# Single replacements in a minibinder against beta-lactamase HcpA

The target was beta-lactamase HcpA from Morganellaceae.

Target sequence: MYYDGKGVKQDYHQAFQWFTKAADKGDATAQGLLGFMYDNGEGVRQNKPLAKKWFGKSCDNGEQAGCTMYKRLNESGY

Starting binder sequence: SLAKEAEKILKAIIKMLRDLAKENPDDEKGVEDFGELFYKAIEKVSKSDLAEAPEDDEETKKEIEEIKAEAKKELEETVEELKAAAKKAKAAKQ

Folding the sequences together gives this model.
């Protein structure tokens, strides 16, 4: 049905909404977290190409974790 | 309230780090890198970032800072726990 039915999903969804607003404003930290959430399907449906795009934006805005993850996804063929 | 929203977001951040470690049980570098990212995310949680409310309510601001302080402590403990577990798992895999 869905990958996990625990209350933890509701907490992730609220975090996803908050990070999306910050990421749209150009916050590199939020962009990195949004990439993480799409990469792992946390609070949102998994989407690795979209994760790579957000990691790239995070990297361009100075966040090292975004650069690392962009590289990993790129090397994995995404 | 804003304080309750902040608390939910901060708890979700810590839970995401634990989920990372479950999916990547020997990835000490991943725990360290995302731990640092998540720590920065906690620091950025503030009244002005959560809502567009212009009012500087001293009680709400203080409550959010207390919640953030607790979350930072819990995150630091979680990072150390998960790094130690990842290091152990990596050594056993070798």
């Amino acid at each position: 049905m869905y990958y996990d039915g625990k209350g933890v999903k509701q907490d992730y969804h609220q975090a996803f909404q908050w990070f999306t607003k910050a990421a749209d404003k150009g916050d590199a930290t939020a962009q990195g977290l949004l990439g993480f959430m799409y990469d792992n399907g946390e609070g949102v449906r998994q989407n690795k190409p979209l994760a790579k795009k957000w990691f790239g934006k995070s990297c361009d805005n100075g966040e090292q974790a975004g650069c690392t993850m962009y590289k990993r996804l790129n090397e994995s063929g995404y | 309230s804003l304080a309750k929203e902040a608390e939910k977001i901060l708890k979700a951040i810590i839970k995401m780090l634990r989920d990372l470690a479950k999916e990547n049980p020997d990835d000490e570098k991943g725990v360290e890198d995302f731990g640092e990212l998540f720590y920065k995310a906690i620091e950025k949680v503030s009244k002005s970032d959560l809502a567009e409310a212009p009012e500087d309510d001293e009680e709400t601001k203080k409550e959010i800072e207390e919640i953030k302080a607790e979350a930072k402590k819990e995150l630091e403990e979680t990072v150390e726990e998960l790094k130690a577990a990842a290091k152990k798992a990596k050594a056993a895999k070798q």

Every structure and outcome here reflects how a prediction model saw the interface, and none was measured in a laboratory.

## Step 1: p.Lys29Glu

The predicted effect of p.Lys29Glu was positive. In the binder's second helix, Lys29 had only grazed target Thr68 and Arg72. Glu29 made no lasting contact, and a backbone hydrogen bond between binder Asp49 and target Trp18 disappeared. Exchanging a positive charge for a negative one near Arg72 may have relieved repulsion. The variant became the current lead.

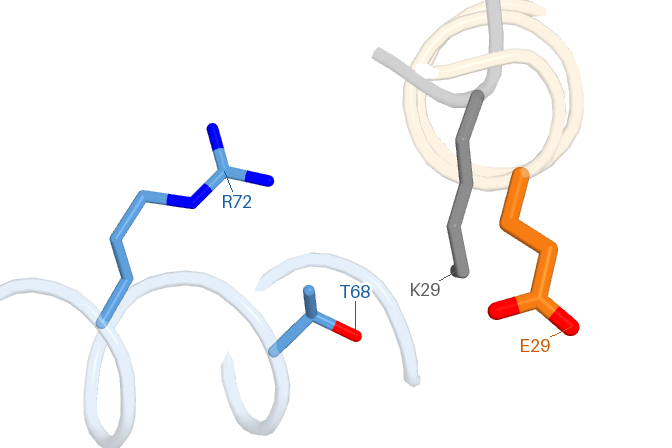
Close-up of p.Lys29Glu, with the old side chain in gray, the new one in orange, and target Thr68 and Arg72 in blue. Each close-up shows one of several predicted models, with close polar atoms joined by dashes; only those that persist from model to model count as bonds in the text.

## Step 2: p.Ile9Asp

With p.Ile9Asp, predicted affinity was far lower. Ile9, in the binder's first helix, had rested against target Gln14, Ala15 and Trp18, whereas the aspartate variant could not be placed reliably. Burying a carboxylate costs it its surrounding water, and this largely nonpolar patch probably offered little in return. Ile9 was kept.

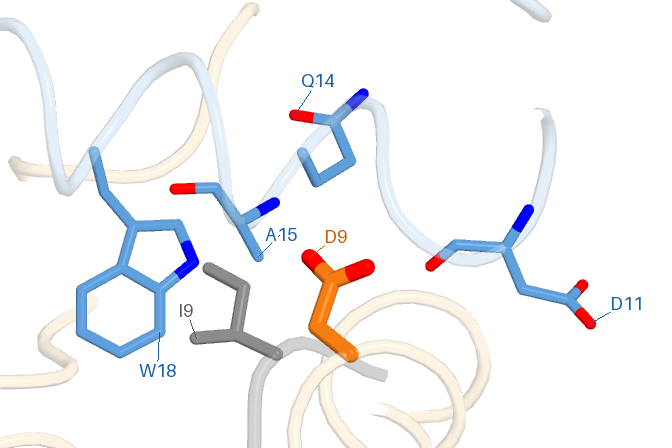
The p.Ile9Asp site with target Asp11, Gln14, Ala15 and Trp18.

## Step 3: p.Ile13Met

The replacement p.Ile13Met was disfavored by the calculation. From the first helix, Ile13 had touched target Phe19, and methionine reached Trp18 as well. However, binder Asp19, Phe34 and Ala41 lost their packing against target Glu42, Phe55 and Phe19, respectively. The longer side chain may have gained its reach at the expense of the wider fit, and it was dropped.

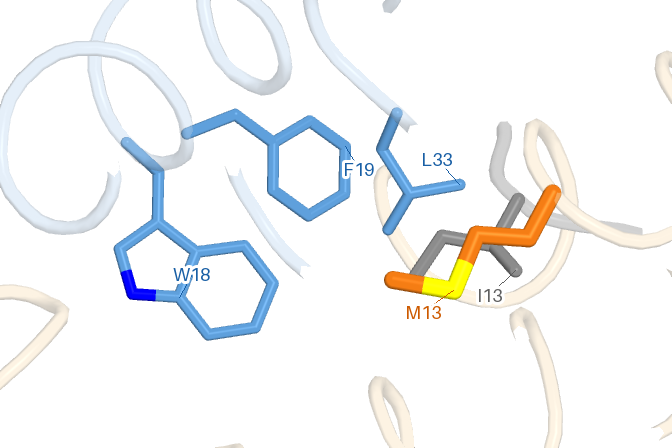
View of p.Ile13Met with target Trp18, Phe19 and Leu33.

## Step 4: p.Ile9Leu

After p.Ile9Leu, the modelled interaction got weaker. Leucine still met target Ala15 and Trp18 but no longer Gln14. Elsewhere, binder Lys44 gained a hydrogen bond to target Thr29, while binder Asp19 stopped packing against target Glu42. Since leucine matches isoleucine in size and is also nonpolar, shape seemed to matter here. The current lead stood.

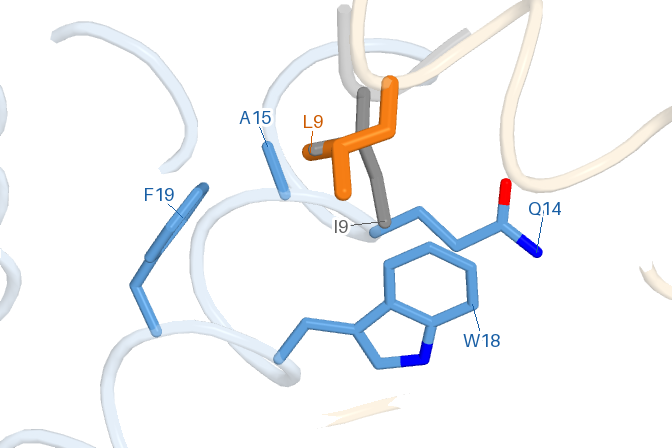
The replacement p.Ile9Leu beside target Gln14, Ala15, Trp18 and Phe19.

## Step 5: p.Lys44Gln

For p.Lys44Gln, the predicted effect was negative. Lys44, on the second helix, had lain against target Asp27 and formed a salt bridge with it. The shorter, neutral glutamine merely brushed target Trp18, Asp27 and Thr29. Loss of the charge pair was the likely cost, and lysine stayed.

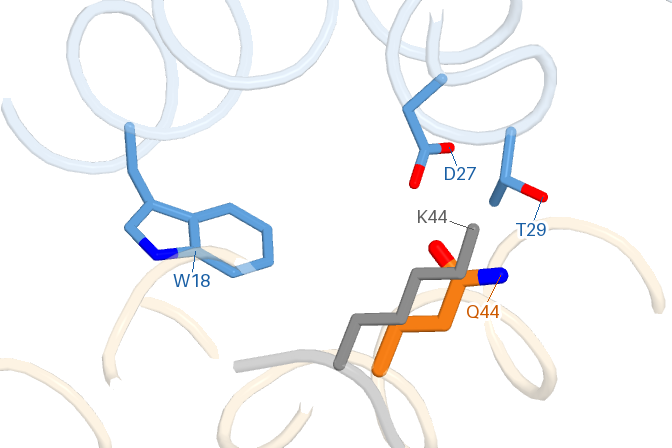
Target Trp18, Asp27 and Thr29 around p.Lys44Gln.

## Step 6: p.Phe38Trp

The replacement p.Phe38Trp was strongly disfavored by the calculation. Phe38, in the middle of the second helix, had sat against target Leu33 and Phe36. With tryptophan, no dependable binding arrangement emerged, which suggested that the site lacked room for a double ring. Phe38 was retained.

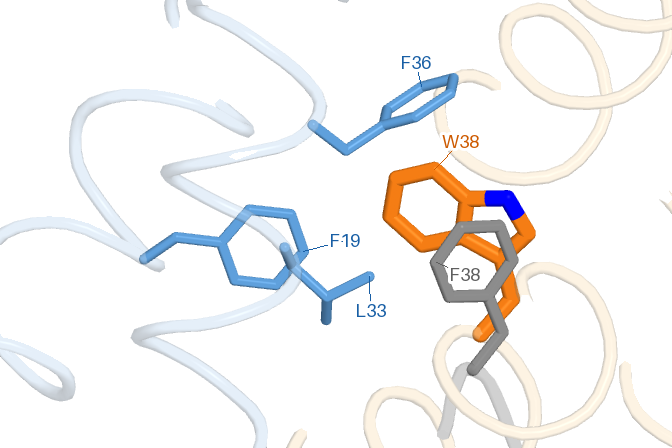
Close-up of p.Phe38Trp with target Phe19, Leu33 and Phe36.

## Step 7: p.Leu20Ile

With p.Leu20Ile, predicted affinity was lower. Both side chains reached target Phe36 from the first helix, but binder Phe34 lost target Phe55, and binder Ala41 lost target Phe19. Isoleucine branches closer to the backbone, which may have altered how the helices settled on the target. The replacement was not kept.

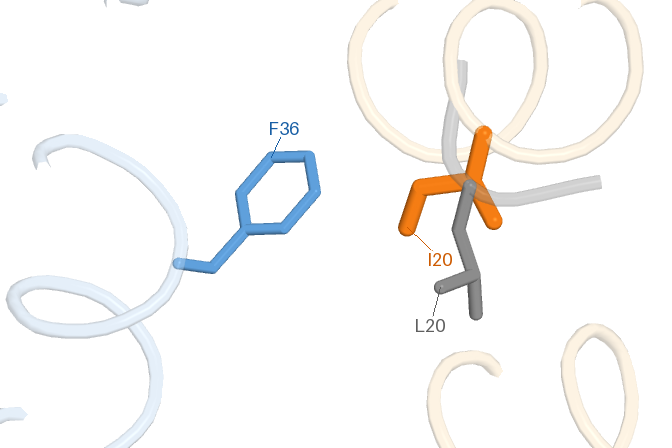
The p.Leu20Ile site next to target Phe36.

## Step 8: p.Leu20Tyr

After p.Leu20Tyr, the modelled interaction got stronger. Tyrosine leaned on target Phe36, as leucine had. Binder Lys44 gained a hydrogen bond to target Thr29, while binder Ala41 lost touch with target Leu33. An aromatic ring may have suited Phe36 better, though the contacts alone did not establish this. Tyr20 joined Glu29 in the current lead.

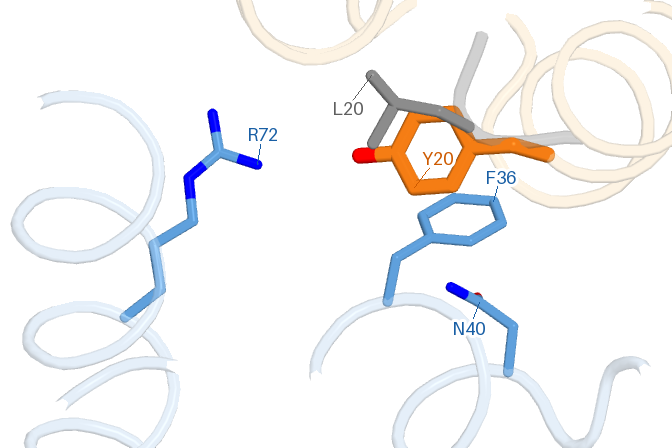
View of p.Leu20Tyr with target Phe36, Asn40 and Arg72.

## Step 9: p.Phe34Ile

The predicted effect of p.Phe34Ile was negative. From the second helix, Phe34 had spanned target Phe36, Phe55 and Met69. Isoleucine held on to Phe36 and Met69 but missed Phe55, so this hydrophobic cluster appeared to need the reach of the ring. Phe34 remained.

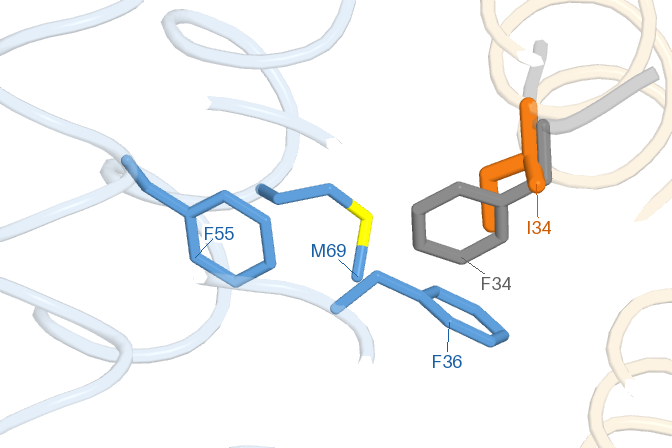
Target Phe36, Phe55 and Met69 around p.Phe34Ile.

## Step 10: p.Asp19Phe

With p.Asp19Phe, the modelled interaction got much weaker. Asp19, in the first helix, had hydrogen-bonded to target Tyr12 while lying against the like-charged target Glu42. Phenylalanine still touched Glu42 but could not make that bond, and binder Lys8 lost contact with target Asp11. The hydrogen bond apparently outweighed any relief from repulsion, and Asp19 was kept.

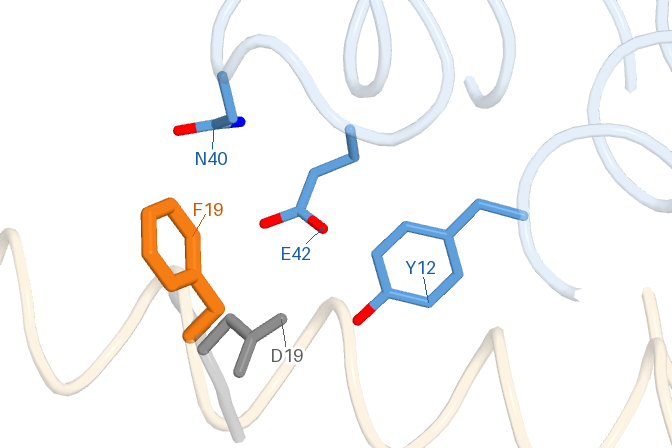
The replacement p.Asp19Phe beside target Tyr12, Asn40 and Glu42.

## Step 11: p.Glu52Phe

The replacement p.Glu52Phe left predicted affinity about the same. Glu52, in the second helix, had packed against target Lys21 in a salt bridge. Phenylalanine met target Trp18 instead, while binder Asp49 lost its own contact with that ring. Gains and losses may have cancelled, and the current lead did not change.

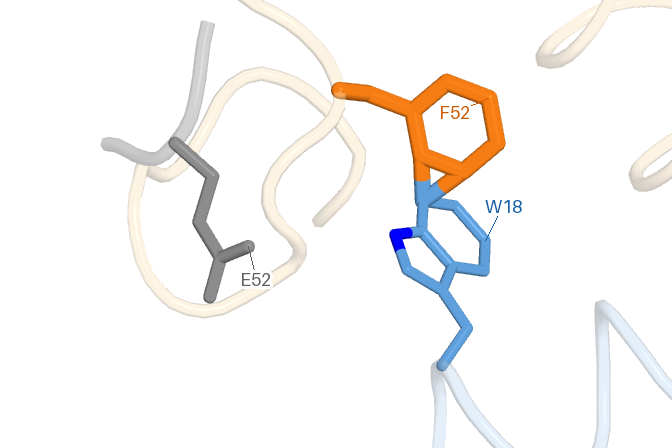
View of p.Glu52Phe with target Trp18, the old binder overlaid on the new pose.

## Step 12: p.Leu37Phe

For p.Leu37Phe, the predicted effect was strongly negative. Leu37, on the second helix, had nestled among target Thr29, Gly32, Leu33 and Glu63. Phenylalanine kept Gly32 and Glu63 and reached Ala65, but gave up Thr29 and Leu33. The salt bridge from binder Glu52 to target Lys21 also went. The ring was probably too bulky for the shallow seat over the glycine, and leucine stayed.

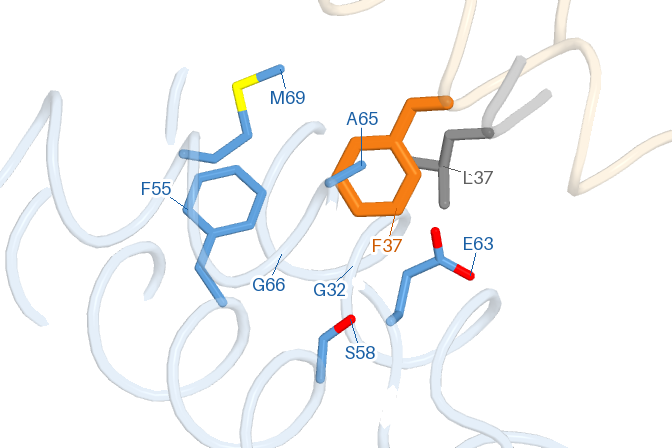
Close-up of p.Leu37Phe among target residues including Gly32, Phe55, Glu63 and Ala65.

## Step 13: p.Glu52Lys

The replacement p.Glu52Lys was neither favored nor disfavored by the calculation. Charge reversal removed the salt bridge to target Lys21 and left the new lysine without a consistent partner. Binder Lys8 and Ile9 also lost target Asp11 and Gln14, respectively. The bridge therefore seemed to contribute little. The variant was set aside.

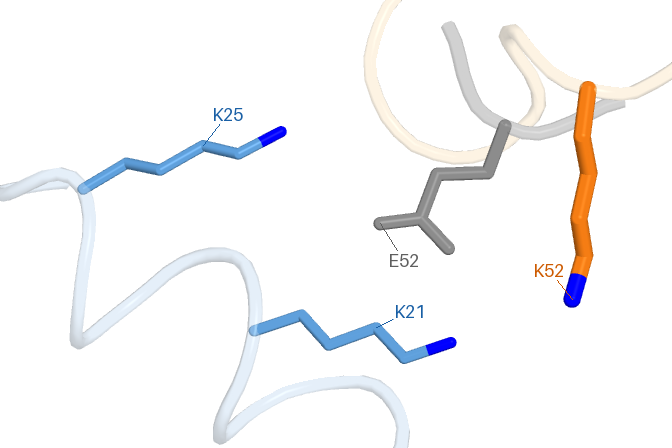
The p.Glu52Lys site with target Lys21 and Lys25.

## Step 14: p.Glu52Asp

After p.Glu52Asp, the modelled interaction was essentially unchanged. Aspartate preserved the charge but, being shorter, apparently could not reach target Lys21, and it found no other stable contact. Glu52 was kept, although aromatic, basic and shorter acidic side chains had all served about equally well.

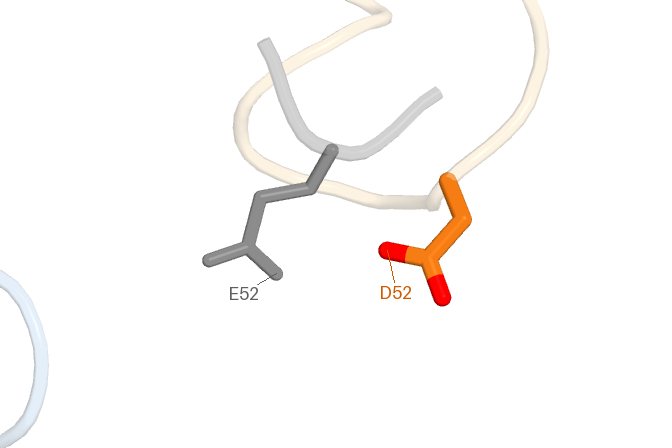
View of p.Glu52Asp, the old binder overlaid on the new pose, with no target residue near enough to draw.

## Step 15: p.Asp49Tyr

With p.Asp49Tyr, predicted affinity was higher. Both residues lay against target Trp18 from the second helix, but tyrosine plausibly gave the indole a broader, less polar partner. Binder Met16 gained a backbone hydrogen bond to target Tyr12, and binder Tyr20 and Ala41 picked up target Asn40 and Leu33, respectively.

In exchange, binder Ala12 lost its packing against target Asp11, binder Lys44 its hydrogen bond to target Thr29, and binder Glu52 its salt bridge to target Lys21. Tyr49 entered the current lead.

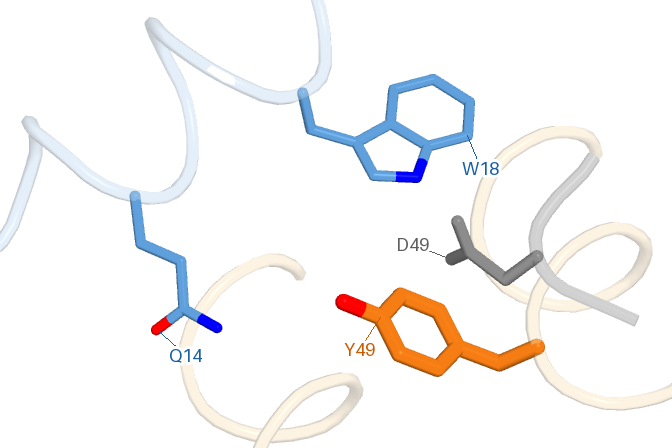
View of p.Asp49Tyr with target Gln14 and Trp18, the old binder overlaid on the new pose.

## Step 16: p.Leu10Ile

The predicted effect of p.Leu10Ile was neutral. Neither side chain at this first-helix position engaged the target consistently. The backbone hydrogen bond between binder Met16 and target Tyr12 vanished at no evident cost, suggesting that it mattered little. Leu10 remained.

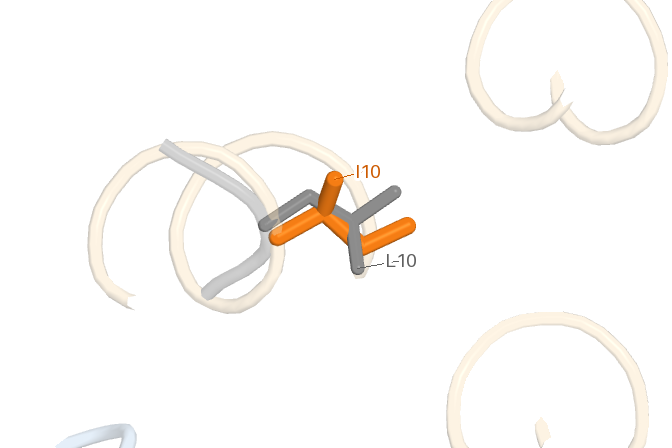
The p.Leu10Ile site, with no target residue near enough to draw.

## Step 17: p.Val45Ile

The replacement p.Val45Ile was disfavored by the calculation. Like valine, isoleucine contacted target Trp18 and Phe19 from the second helix. Binder Ala12 regained target Asp11, but binder Tyr49 came away from Trp18. The extra carbon may have crowded the tyrosine off their shared partner. Val45 was retained.

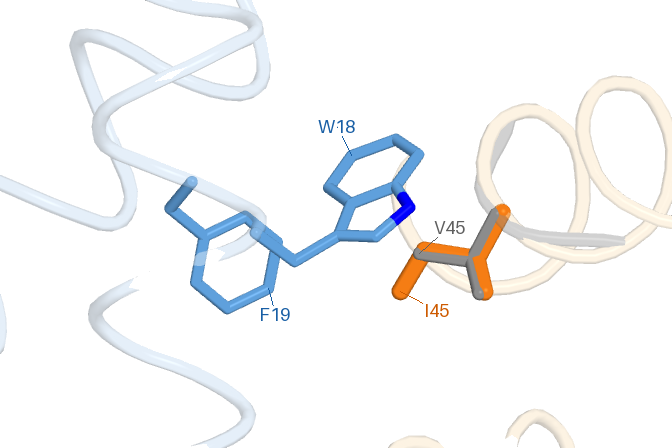
Target Trp18 and Phe19 beside p.Val45Ile.

## Step 18: p.Asp33Ile

The replacement p.Asp33Ile was favored by the calculation. Early in the second helix, Asp33 had only skimmed target Ala65, Thr68 and Met69, whereas isoleucine packed against them. Binder Ile9 also gained target Phe19, and binder Met16 lost its backbone hydrogen bond to target Tyr12. A hydrophobic side chain probably covered this mostly nonpolar surface better than a carboxylate could. Ile33 was carried into the current lead.

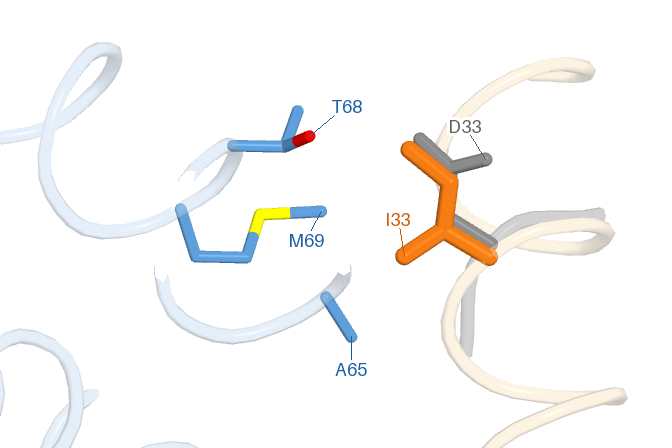
Close-up of p.Asp33Ile with target Ala65, Thr68 and Met69.

## Step 19: p.Lys8Asn

With p.Lys8Asn, predicted affinity stayed about level. Lys8, in the first helix, had made only glancing contact with target Gln14, and asparagine was similarly loose against target Asp11 and Gln14. The position appeared peripheral, and the replacement was not adopted.

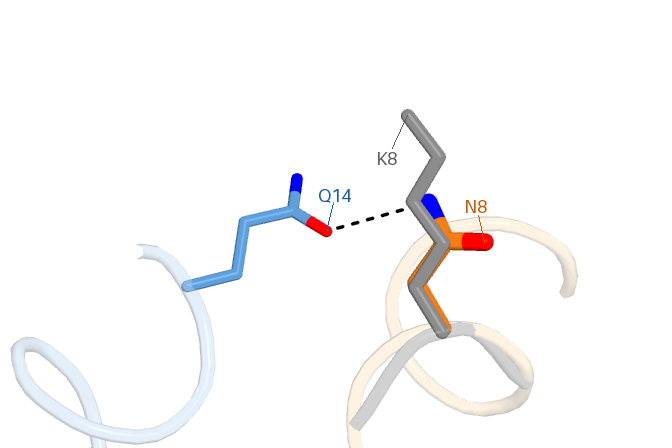
The p.Lys8Asn site next to target Gln14.

## Final design: p.Leu20Tyr/p.Lys29Glu/p.Asp33Ile/p.Asp49Tyr

The best design of the series was the one from step 18. Its predicted affinity was far higher than that of the start, and its interface was modelled with confidence. In this complex, binder Glu29 formed a salt bridge with target Arg72 that had not been evident in step 1.

Final binder sequence: SLAKEAEKILKAIIKMLRDYAKENPDDEEGVEIFGELFYKAIEKVSKSYLAEAPEDDEETKKEIEEIKAEAKKELEETVEELKAAAKKAKAAKQ

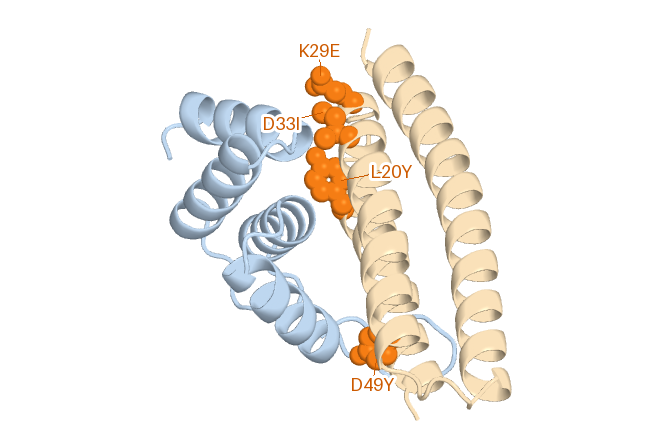
The whole final complex, with the target in pale blue, the binder in pale orange, and side chains that differ from the start as orange spheres.

## What the target wanted from a binder

The predictions favored a closely fitted hydrophobic core. Binder Phe34, Leu37 and Phe38 covered the target surface around Gly32, Leu33, Phe36, Phe55 and Met69, while binder Ile9, Ile13 and Val45 covered the patch around target Trp18 and Phe19. Around that core, the calculation preferred tyrosine at binder positions 20 and 49, facing target Phe36 and Trp18, and isoleucine at 33, facing target Ala65, Thr68 and Met69.

Among polar binder residues, it favored Asp19 as a hydrogen-bond partner for target Tyr12, a positive Lys44 opposite target Asp27, and an acid at 29 near target Arg72. Binder positions 8, 10 and 52 were indifferent to the replacements tried.

The largest predicted penalties came from a charge at binder position 9, bulkier rings at 37 or 38, and phenylalanine at 19. Even conservative hydrophobic replacements at 9, 13, 20 and 45 were disfavored, as was a smaller side chain at 34, so the predictions favored matching each site's shape as well as its chemistry.